# Designing a minibinder against a methylamine utilization protein

A phenylalanine sits on a loop of our target, a methylamine utilization protein from Xanthomonadales, and offers its aromatic ring to a partner. The surrounding site, mostly loops, mixes greasy side chains with polar and charged ones. An 80-residue minibinder faces it, chiefly with two helices.

Target sequence: MISPRSAAADRDAAGGLEGRLELTPGAQQAVDAGEVSDGVVYFLPKAGAPAPKPGRFSVVTRSKGFSPAVLVVPVGSTVAFPNADTILHNVYSRSPTNGFDFGFYGPGQNRQQVFTRPGLVLVNCSVHQAMRANVLVLATPYFARPGRDGRFRIPDVPDGAGTLVFWHPRGAPISVAVDAPAKVPAQRIVATKPPLSTDRHEGHDR

Starting binder: KNYTIKELFAQFEELASDLIDKFKEKHPNPTKEQIREAVKYSFRIFDRLAELLKDPKEKEELKRLMEKRFLELVREYILN

Computed backbone of the complex, before any changes:
């Protein structure tokens, strides 16, 4: 007796997009082991992606820093910016899409924003200029964060042509044409921007 | 939330300290023009802080207190 379900059932194990992101030092920009995991790899099918499901997320202000420093959200998501620090913070973004300015707000207070357009939102504080967060707003559900070794897998992508985008806050993104499912050659982003936490007090382990 | 002058002035002391520390870190041997631009920038931040008060008389009093105190700190920590 042949089992057709057995022959077809392992498609997810064989499907998807996988590869490796490498983050390499630039001329004046060292990189740390594991820092590549701050990256995001996402797939834009040529035929279009289903609308991702909006959710609720947070970027918390604590110890004059943002946590997390890199947040990925679906387009249409609400992001809260609670102040869990002991001082007032002015949290804003001048990014061309989804810009905002909350003014000053104090410990225990919260502000929130709905991000309706895909793109990168750079979040800052007026006083603490080293405070930076990246909110990457995606119009696709197909993404993954690389591990500390840079390896990634995006499961359950539709078959066919599309663009695989490798993004990291330390450098310029790379776009690669792919035909899913595939194992994609490693992509190298060169660090040209400073680390996310360069201006925190004295020397500090990551 | 309704803030008092006292509460906002305490917050100003933290912000002013951070601004001075960052300025000294970025400019260990500053020019007069760099100092002037940093003071102008800092005063705009303090104006935004004072906007948390609703009473115009209280806004002006807080602005005056912050500007006076900030110039004292600049003299003490940057110009020495």
């Amino acid at each position: 007796m042949i089992s057709p379900r057995s022959a077809a059932a392992d498609r997810d194990a064989a499907g998807g997009l996988e590869g490796r992101l490498e983050l390499t030092p630039g001329a004046q920009q060292a990189v740390d082991a594991g820092e590549v995991s701050d990256g995001v790899v996402y797939f834009l099918p040529k035929a279009g992606a289903p609308a991702p499901k909006p959710g609720r997320f947070s970027v918390v202000t604590r110890s004059k820093g943002f946590s997390p420093a890199v947040l990925v959200v679906p387009v249409g998501s609400t992001v809260a910016f609670p102040n869990a620090d002991t001082i007032l913070h002015n949290v804003y973004s001048r990014s061309p899409t989804n810009g905002f300015d909350f003014g000053f707000y104090g410990p225990g207070q919260n502000r929130q924003q709905v991000f309706t357009r895909p793109g990168l939102v750079l979040v800052n504080c007026s006083v603490h200029q080293a405070m930076r967060a990246n909110v990457l707003v995606l119009a696709t559900p197909y993404f993954a964060r690389p591990g500390r070794d840079g390896r990634f897998r995006i499961p359950d992508v539709p078959d066919g042509a599309g663009t695989l985008v490798f993004w990291h806050p330390r450098g310029a993104p790379i776009s690669v044409a792919v035909d899913a499912p595939a194992k994609v050659p490693a992509q190298r982003i060169v660090a040209t921007k400073p680390p996310l936490s360069t201006d925190r007090h004295e020397g500090h382990d990551r | 939330k309704n803030y008092t002058i006292k509460e906002l002035f305490a917050q100003f002391e933290e912000l002013a300290s951070d601004l001075i520390d960052k300025f000294k870190e970025k400019h260990p041997n500053p020019t007069k023009e760099q100092i002037r631009e940093a003071v102008k920038y800092s005063f705009r931040i303090f104006d935004r802080l004072a906007e948390l008060l609703k009473d115009p008389k209280e806004k002006e009093e807080l602005k005056r207190l912050m500007e006076k105190r900030f110039l004292e700190l600049v003299r003490e920590y940057i110009l020495n």

Nothing here is measured: the structures are predictions, and every verdict on binding is drawn from them. Each step makes one swap in the binder and compares the result with the parent sequence, meaning the best design so far.

## Ile45→Phe

What does an aromatic ring do at position 45, in the binder's second helix? Ile45→Phe is predicted to impair binding. The isoleucine rests against the target's Phe104, Ser126 and Val127, whereas the variant has no reliable modelled placement. A larger, rigid ring may not fit that space. The parent sequence stays.

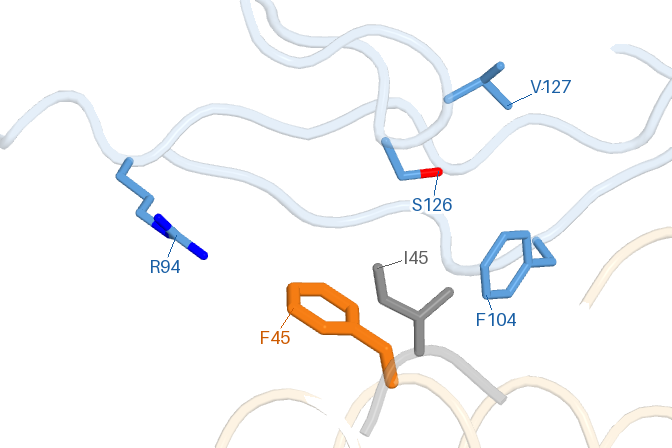
Ile45→Phe near the target's Arg94, Phe104, Ser126 and Val127, with the old side chain in gray, the new one in orange and target residues in blue. In every panel, a dashed line is a polar contact in that particular model; the discussion ignores those that don't recur across predictions.

## Leu8→Phe

How does Leu8→Phe, in the first helix, fare? It underperforms in silico and is dropped. Leu8 only grazes the target's Leu88, and with phenylalanine the binder's position becomes uncertain. So slight a contact explains little, though the extra bulk could disturb the binder's own packing.

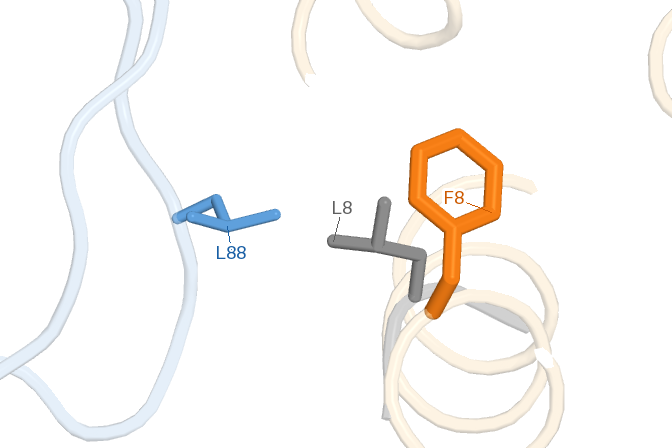
Leu8→Phe beside the target's Leu88.

## Tyr3→Phe

Does the hydroxyl of Tyr3, on a loop near the binder's N-terminus, matter? Tyr3→Phe is predicted to be deleterious. The tyrosine leans on the target's Leu88 and hydrogen-bonds to Gln109, on a strand. Phenylalanine keeps the ring but cannot make that bond, which may be why no convincing complex emerges. Tyr3 is retained.

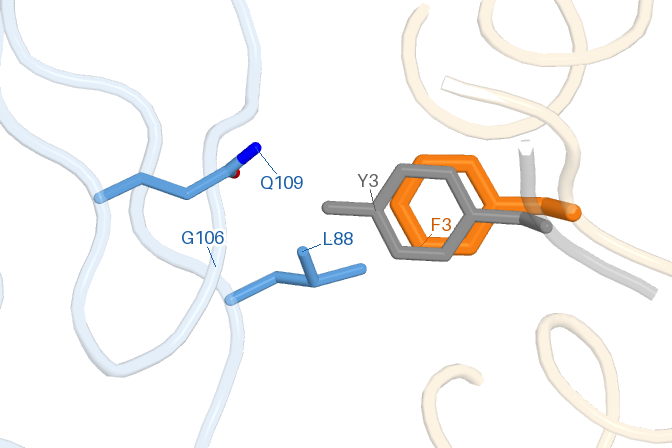
Tyr3→Phe with the target's Leu88, Gly106 and Gln109.

## Gln11→Asp

What happens when Gln11, in the first helix, becomes an acid? The Gln11→Asp variant is predicted to bind worse and is set aside. Glutamine lies across the target's Ile87 and Leu88 and hydrogen-bonds to the Leu88 backbone. The variant cannot be placed with confidence. Aspartate is shorter, charged and lacks an amide donor, so it probably reproduces neither role.

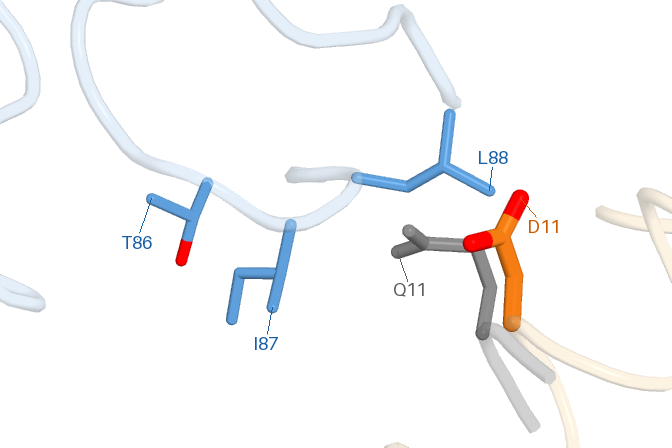
Gln11→Asp next to the target's Thr86, Ile87 and Leu88.

## Leu15→His

What about a polar ring one helical turn along? Leu15→His is predicted to improve binding by a wide margin. Leucine packs against the target's Phe104 and Val127. Histidine keeps that packing, extends it to Leu88 and adds a hydrogen bond to the Leu88 backbone.

The likely advantage is that an imidazole ring has both a flat face for hydrophobic neighbors and nitrogens for hydrogen bonding. That suits a loop where backbone groups lie among greasy side chains. The His15 design becomes the parent sequence.

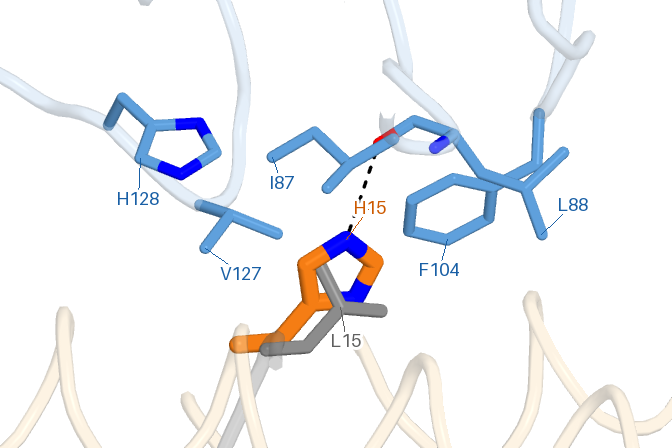
Leu15→His among the target's Ile87, Leu88, Phe104, Val127 and His128.

## Leu49→Ile

Are two isomers interchangeable in the second helix? Leu49→Ile is predicted to be very harmful. Either residue touches the target's Phe104, but in the variant the binder's His15 no longer packs against the target's Leu88. Isoleucine branches closer to the backbone and may nudge its neighbors out of position, although the contacts hardly account for so large a drop. Leu49 stays.

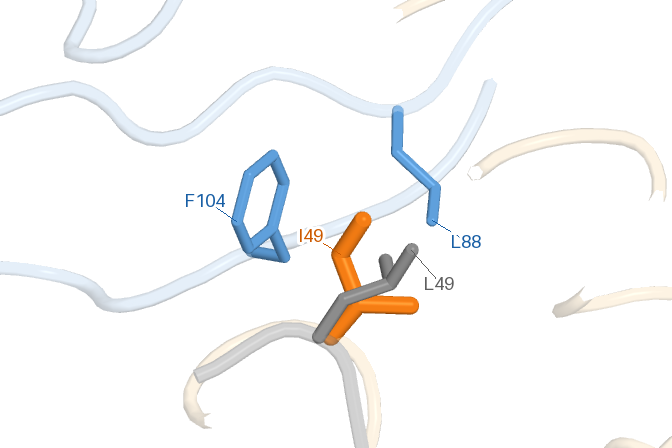
Leu49→Ile with the target's Leu88 and Phe104.

## Asp18→Ser

How does the first helix respond to a small, neutral residue at position 18? Asp18→Ser is predicted to impair binding severely and is discarded. Aspartate forms a salt bridge with the target's Lys64, and both hydrogen-bonds to and rests on His128. Serine merely brushes those residues, presumably lacking the charge and reach to hold them. The binder's Leu52 also loses contact with the target's Phe104.

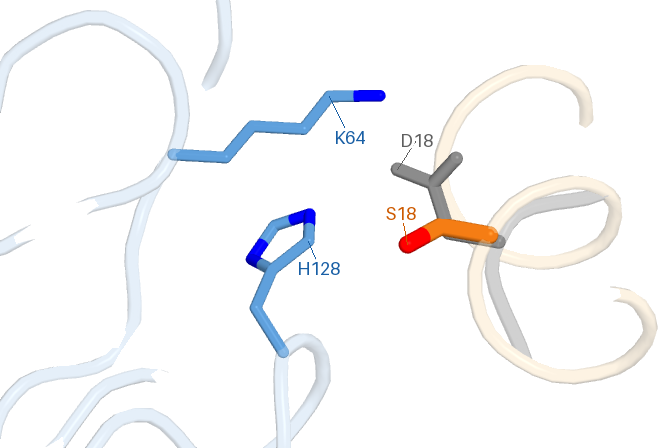
Asp18→Ser facing the target's Lys64 and His128.

## Gln11→Lys

Does a long, positive side chain suit position 11? Gln11→Lys underperforms badly in silico. In place of glutamine's packing on the target's Ile87 and Leu88 and its bond to the Leu88 backbone, there is no trustworthy binding arrangement. With both charges faring poorly, a neutral amide seems the better match for this partly greasy spot. The parent sequence keeps Gln11.

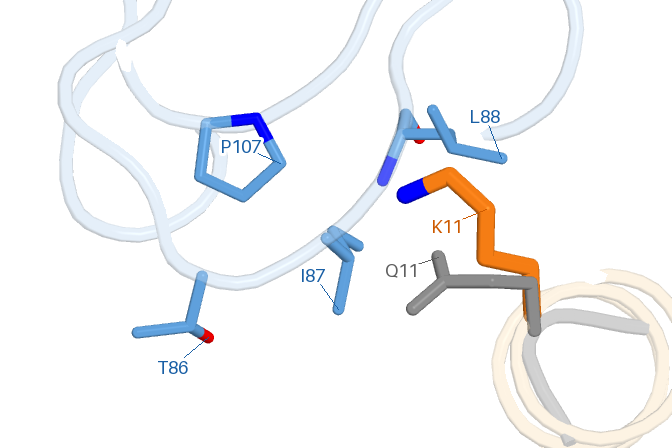
Gln11→Lys, with the variant laid onto the earlier design's pose, near the target's Thr86, Ile87, Leu88 and Pro107.

## Lys22→Leu

What does a hydrophobic residue do farther along the first helix? Lys22→Leu is predicted to be neutral and is not adopted. Lysine skims the target's Ala130, while leucine skims Val127, His128 and Gln129, so one glancing fit apparently replaces another. The binder's Leu52 again loses the target's Phe104, suggesting that this loss alone does not explain the Asp18→Ser result.

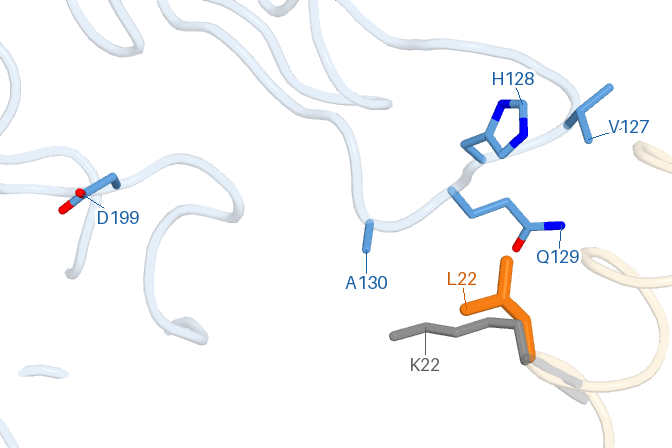
Lys22→Leu alongside the target's Val127, His128, Gln129, Ala130 and Asp199.

## Arg48→Lys

Does it matter which basic residue occupies position 48, in the second helix? Arg48→Lys is predicted to be harmless, though it brings no gain. Like arginine, lysine forms a salt bridge with the target's Asp101, hydrogen-bonds to Asn90 and lies against Phe104. A positive tip on a long hydrocarbon stem appears sufficient. Arg48 remains in the parent sequence.

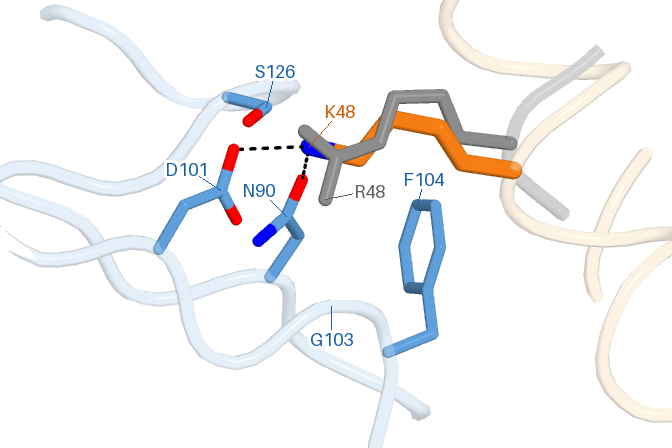
Arg48→Lys with the target's Asn90, Asp101, Gly103, Phe104 and Ser126.

## Gln11→Ile

How does position 11 take a purely hydrophobic side chain? The Gln11→Ile variant is predicted to bind much worse and is left behind. The binder shifts to a different pose, with isoleucine against the target's Phe104 rather than at glutamine's place on Ile87 and Leu88. Isoleucine's side chain cannot hydrogen-bond to the Leu88 backbone. Together with aspartate and lysine, it suggests that glutamine's length and neutral amide help set the binder's orientation.

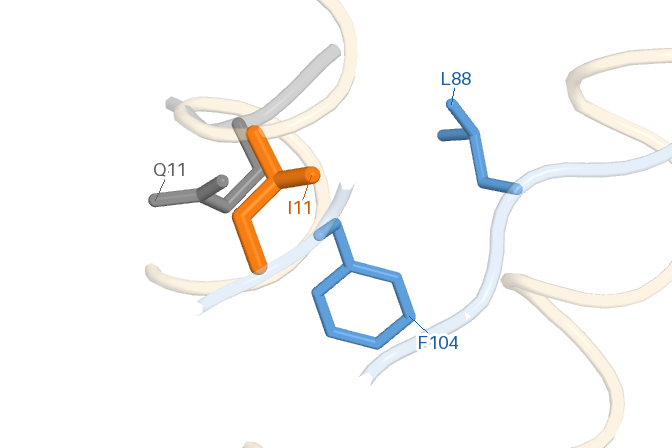
Gln11→Ile, with the old binder laid onto the new pose, near the target's Leu88 and Phe104.

## Asp18→Asn

What if position 18 keeps its shape but loses its charge? Asp18→Asn is predicted to be strongly deleterious, so aspartate stays. Asparagine settles against the target's Val127, giving up the salt bridge to Lys64 and the hold on His128. The binder's His15 also slips off the target's Leu88. Since serine and asparagine are both polar and both fall far short, the negative charge is probably what counts.

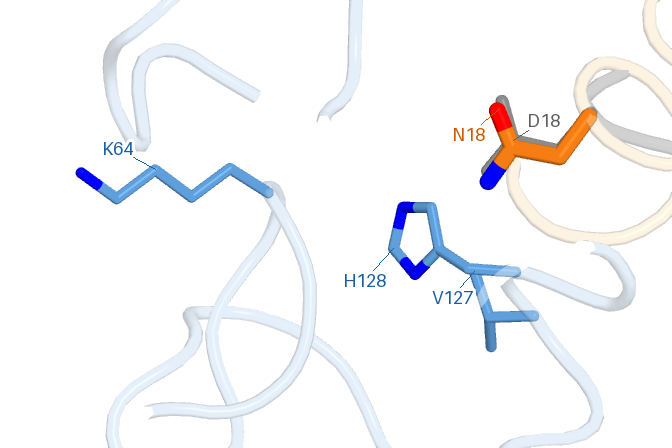
Asp18→Asn with the target's Lys64, Val127 and His128.

## Leu19→Glu

How does an acid fare next door, at position 19? Leu19→Glu is predicted to be highly harmful and is not kept. Leucine sits against the target's Val127, while glutamate makes only faint contact with Val127 and Gln129. The binder's His15 also stops packing on the target's Leu88 and Phe104. A carboxylate is costly to pull out of water beside a valine, and that mismatch plausibly loosens the neighboring interface.

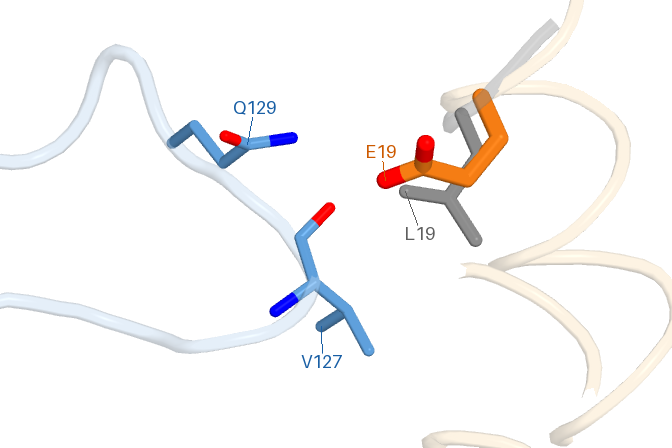
Leu19→Glu beside the target's Val127 and Gln129.

## Lys22→Gln

What does a neutral amide do at position 22? Lys22→Gln is predicted to be beneficial. Where lysine just reaches the target's Ala130, glutamine hydrogen-bonds to the backbone of Val127 and Gln129. An amide can both donate and accept hydrogen bonds, which suits a loop's exposed peptide groups. Leucine's side chain can do neither, so the gain probably comes from these bonds rather than from removing the charge. Gln22 joins His15 in the parent sequence.

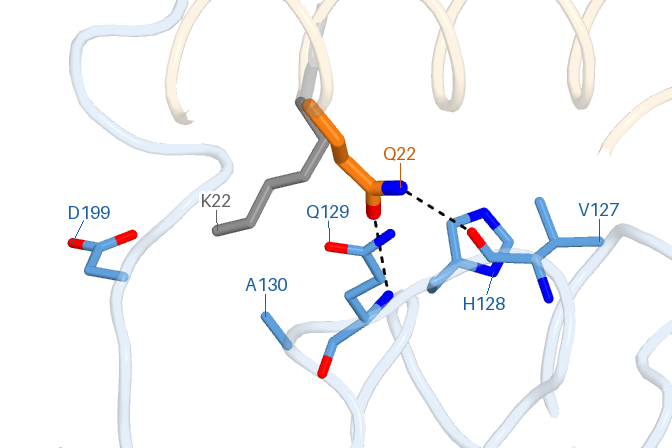
Lys22→Gln along the target's Val127, His128, Gln129, Ala130 and Asp199.

## Asp21→Met

Does a long, nonpolar residue at position 21 of the first helix change anything? Asp21→Met is predicted to be neutral. Neither aspartate nor methionine keeps up any contact with the target, so there seems little to gain or lose. The parent sequence is unchanged.

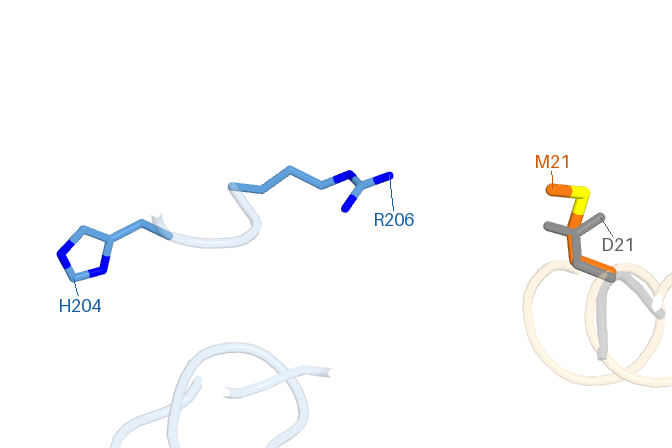
Asp21→Met, shown with the target's His204 and Arg206.

## Asp21→Ala

What about trimming the same side chain to a methyl group? Asp21→Ala performs about as well as the parent sequence in silico and is not carried forward. Alanine, like aspartate, has no lasting partner on the target. Acidic, long and small residues all behave alike, as expected outside the interface.

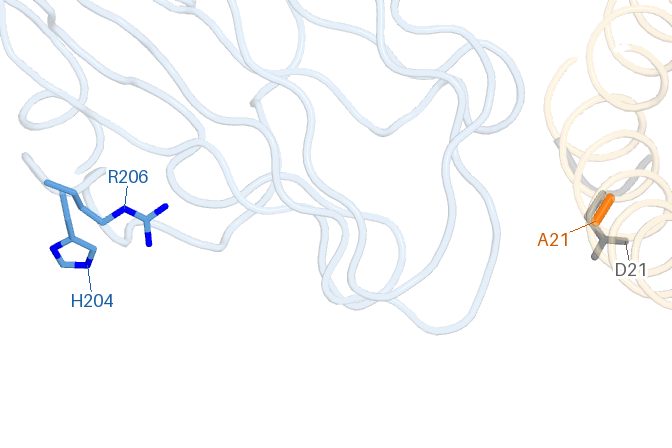
Asp21→Ala, shown with the target's His204 and Arg206.

## The design with Leu15→His and Lys22→Gln

The best design carries Leu15→His and Lys22→Gln. It is predicted to bind far better than the starting binder, with a confidently modelled interface.

Final binder: KNYTIKELFAQFEEHASDLIDQFKEKHPNPTKEQIREAVKYSFRIFDRLAELLKDPKEKEELKRLMEKRFLELVREYILN

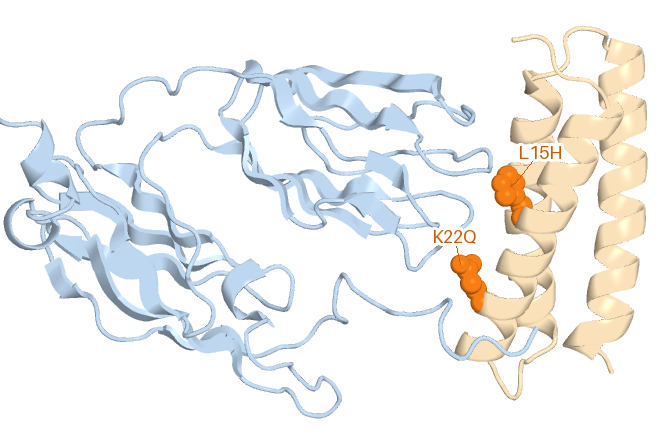
The whole final complex, with the target in pale blue, the binder in pale orange and side chains that differ from the start as orange spheres.

## What this target wants from a binder

The predictions favor hydrophobic packing around the target's Leu88, Phe104 and Val127, combined with hydrogen bonds to its loop backbone. In the binder's first helix, that means glutamine at 11 and histidine at 15 for the Leu88 backbone, and glutamine at 22 for the backbone of Val127 and Gln129. Position 18 calls for a negative charge facing Lys64 and His128, and position 19 for a greasy side chain against Val127. The binder's Glu14, never varied, also pairs with the target's Lys64 in the final model.

In the second helix, the models prefer isoleucine at 45 and leucine at 49 against the target's Phe104. They accept either arginine or lysine at 48 opposite Asp101. The binder's Tyr41, also untested, bonds to the target's Ser126 backbone. Tyrosine is favored over phenylalanine at binder position 3, although in the final model it packs on Leu88 without its early bond to Gln109.

The predictions argue against phenylalanine at 8 or 45, a charged or purely hydrophobic residue at 11, a neutral one at 18, an acid at 19 and isoleucine at 49. Position 21, by contrast, tolerates every side chain tried.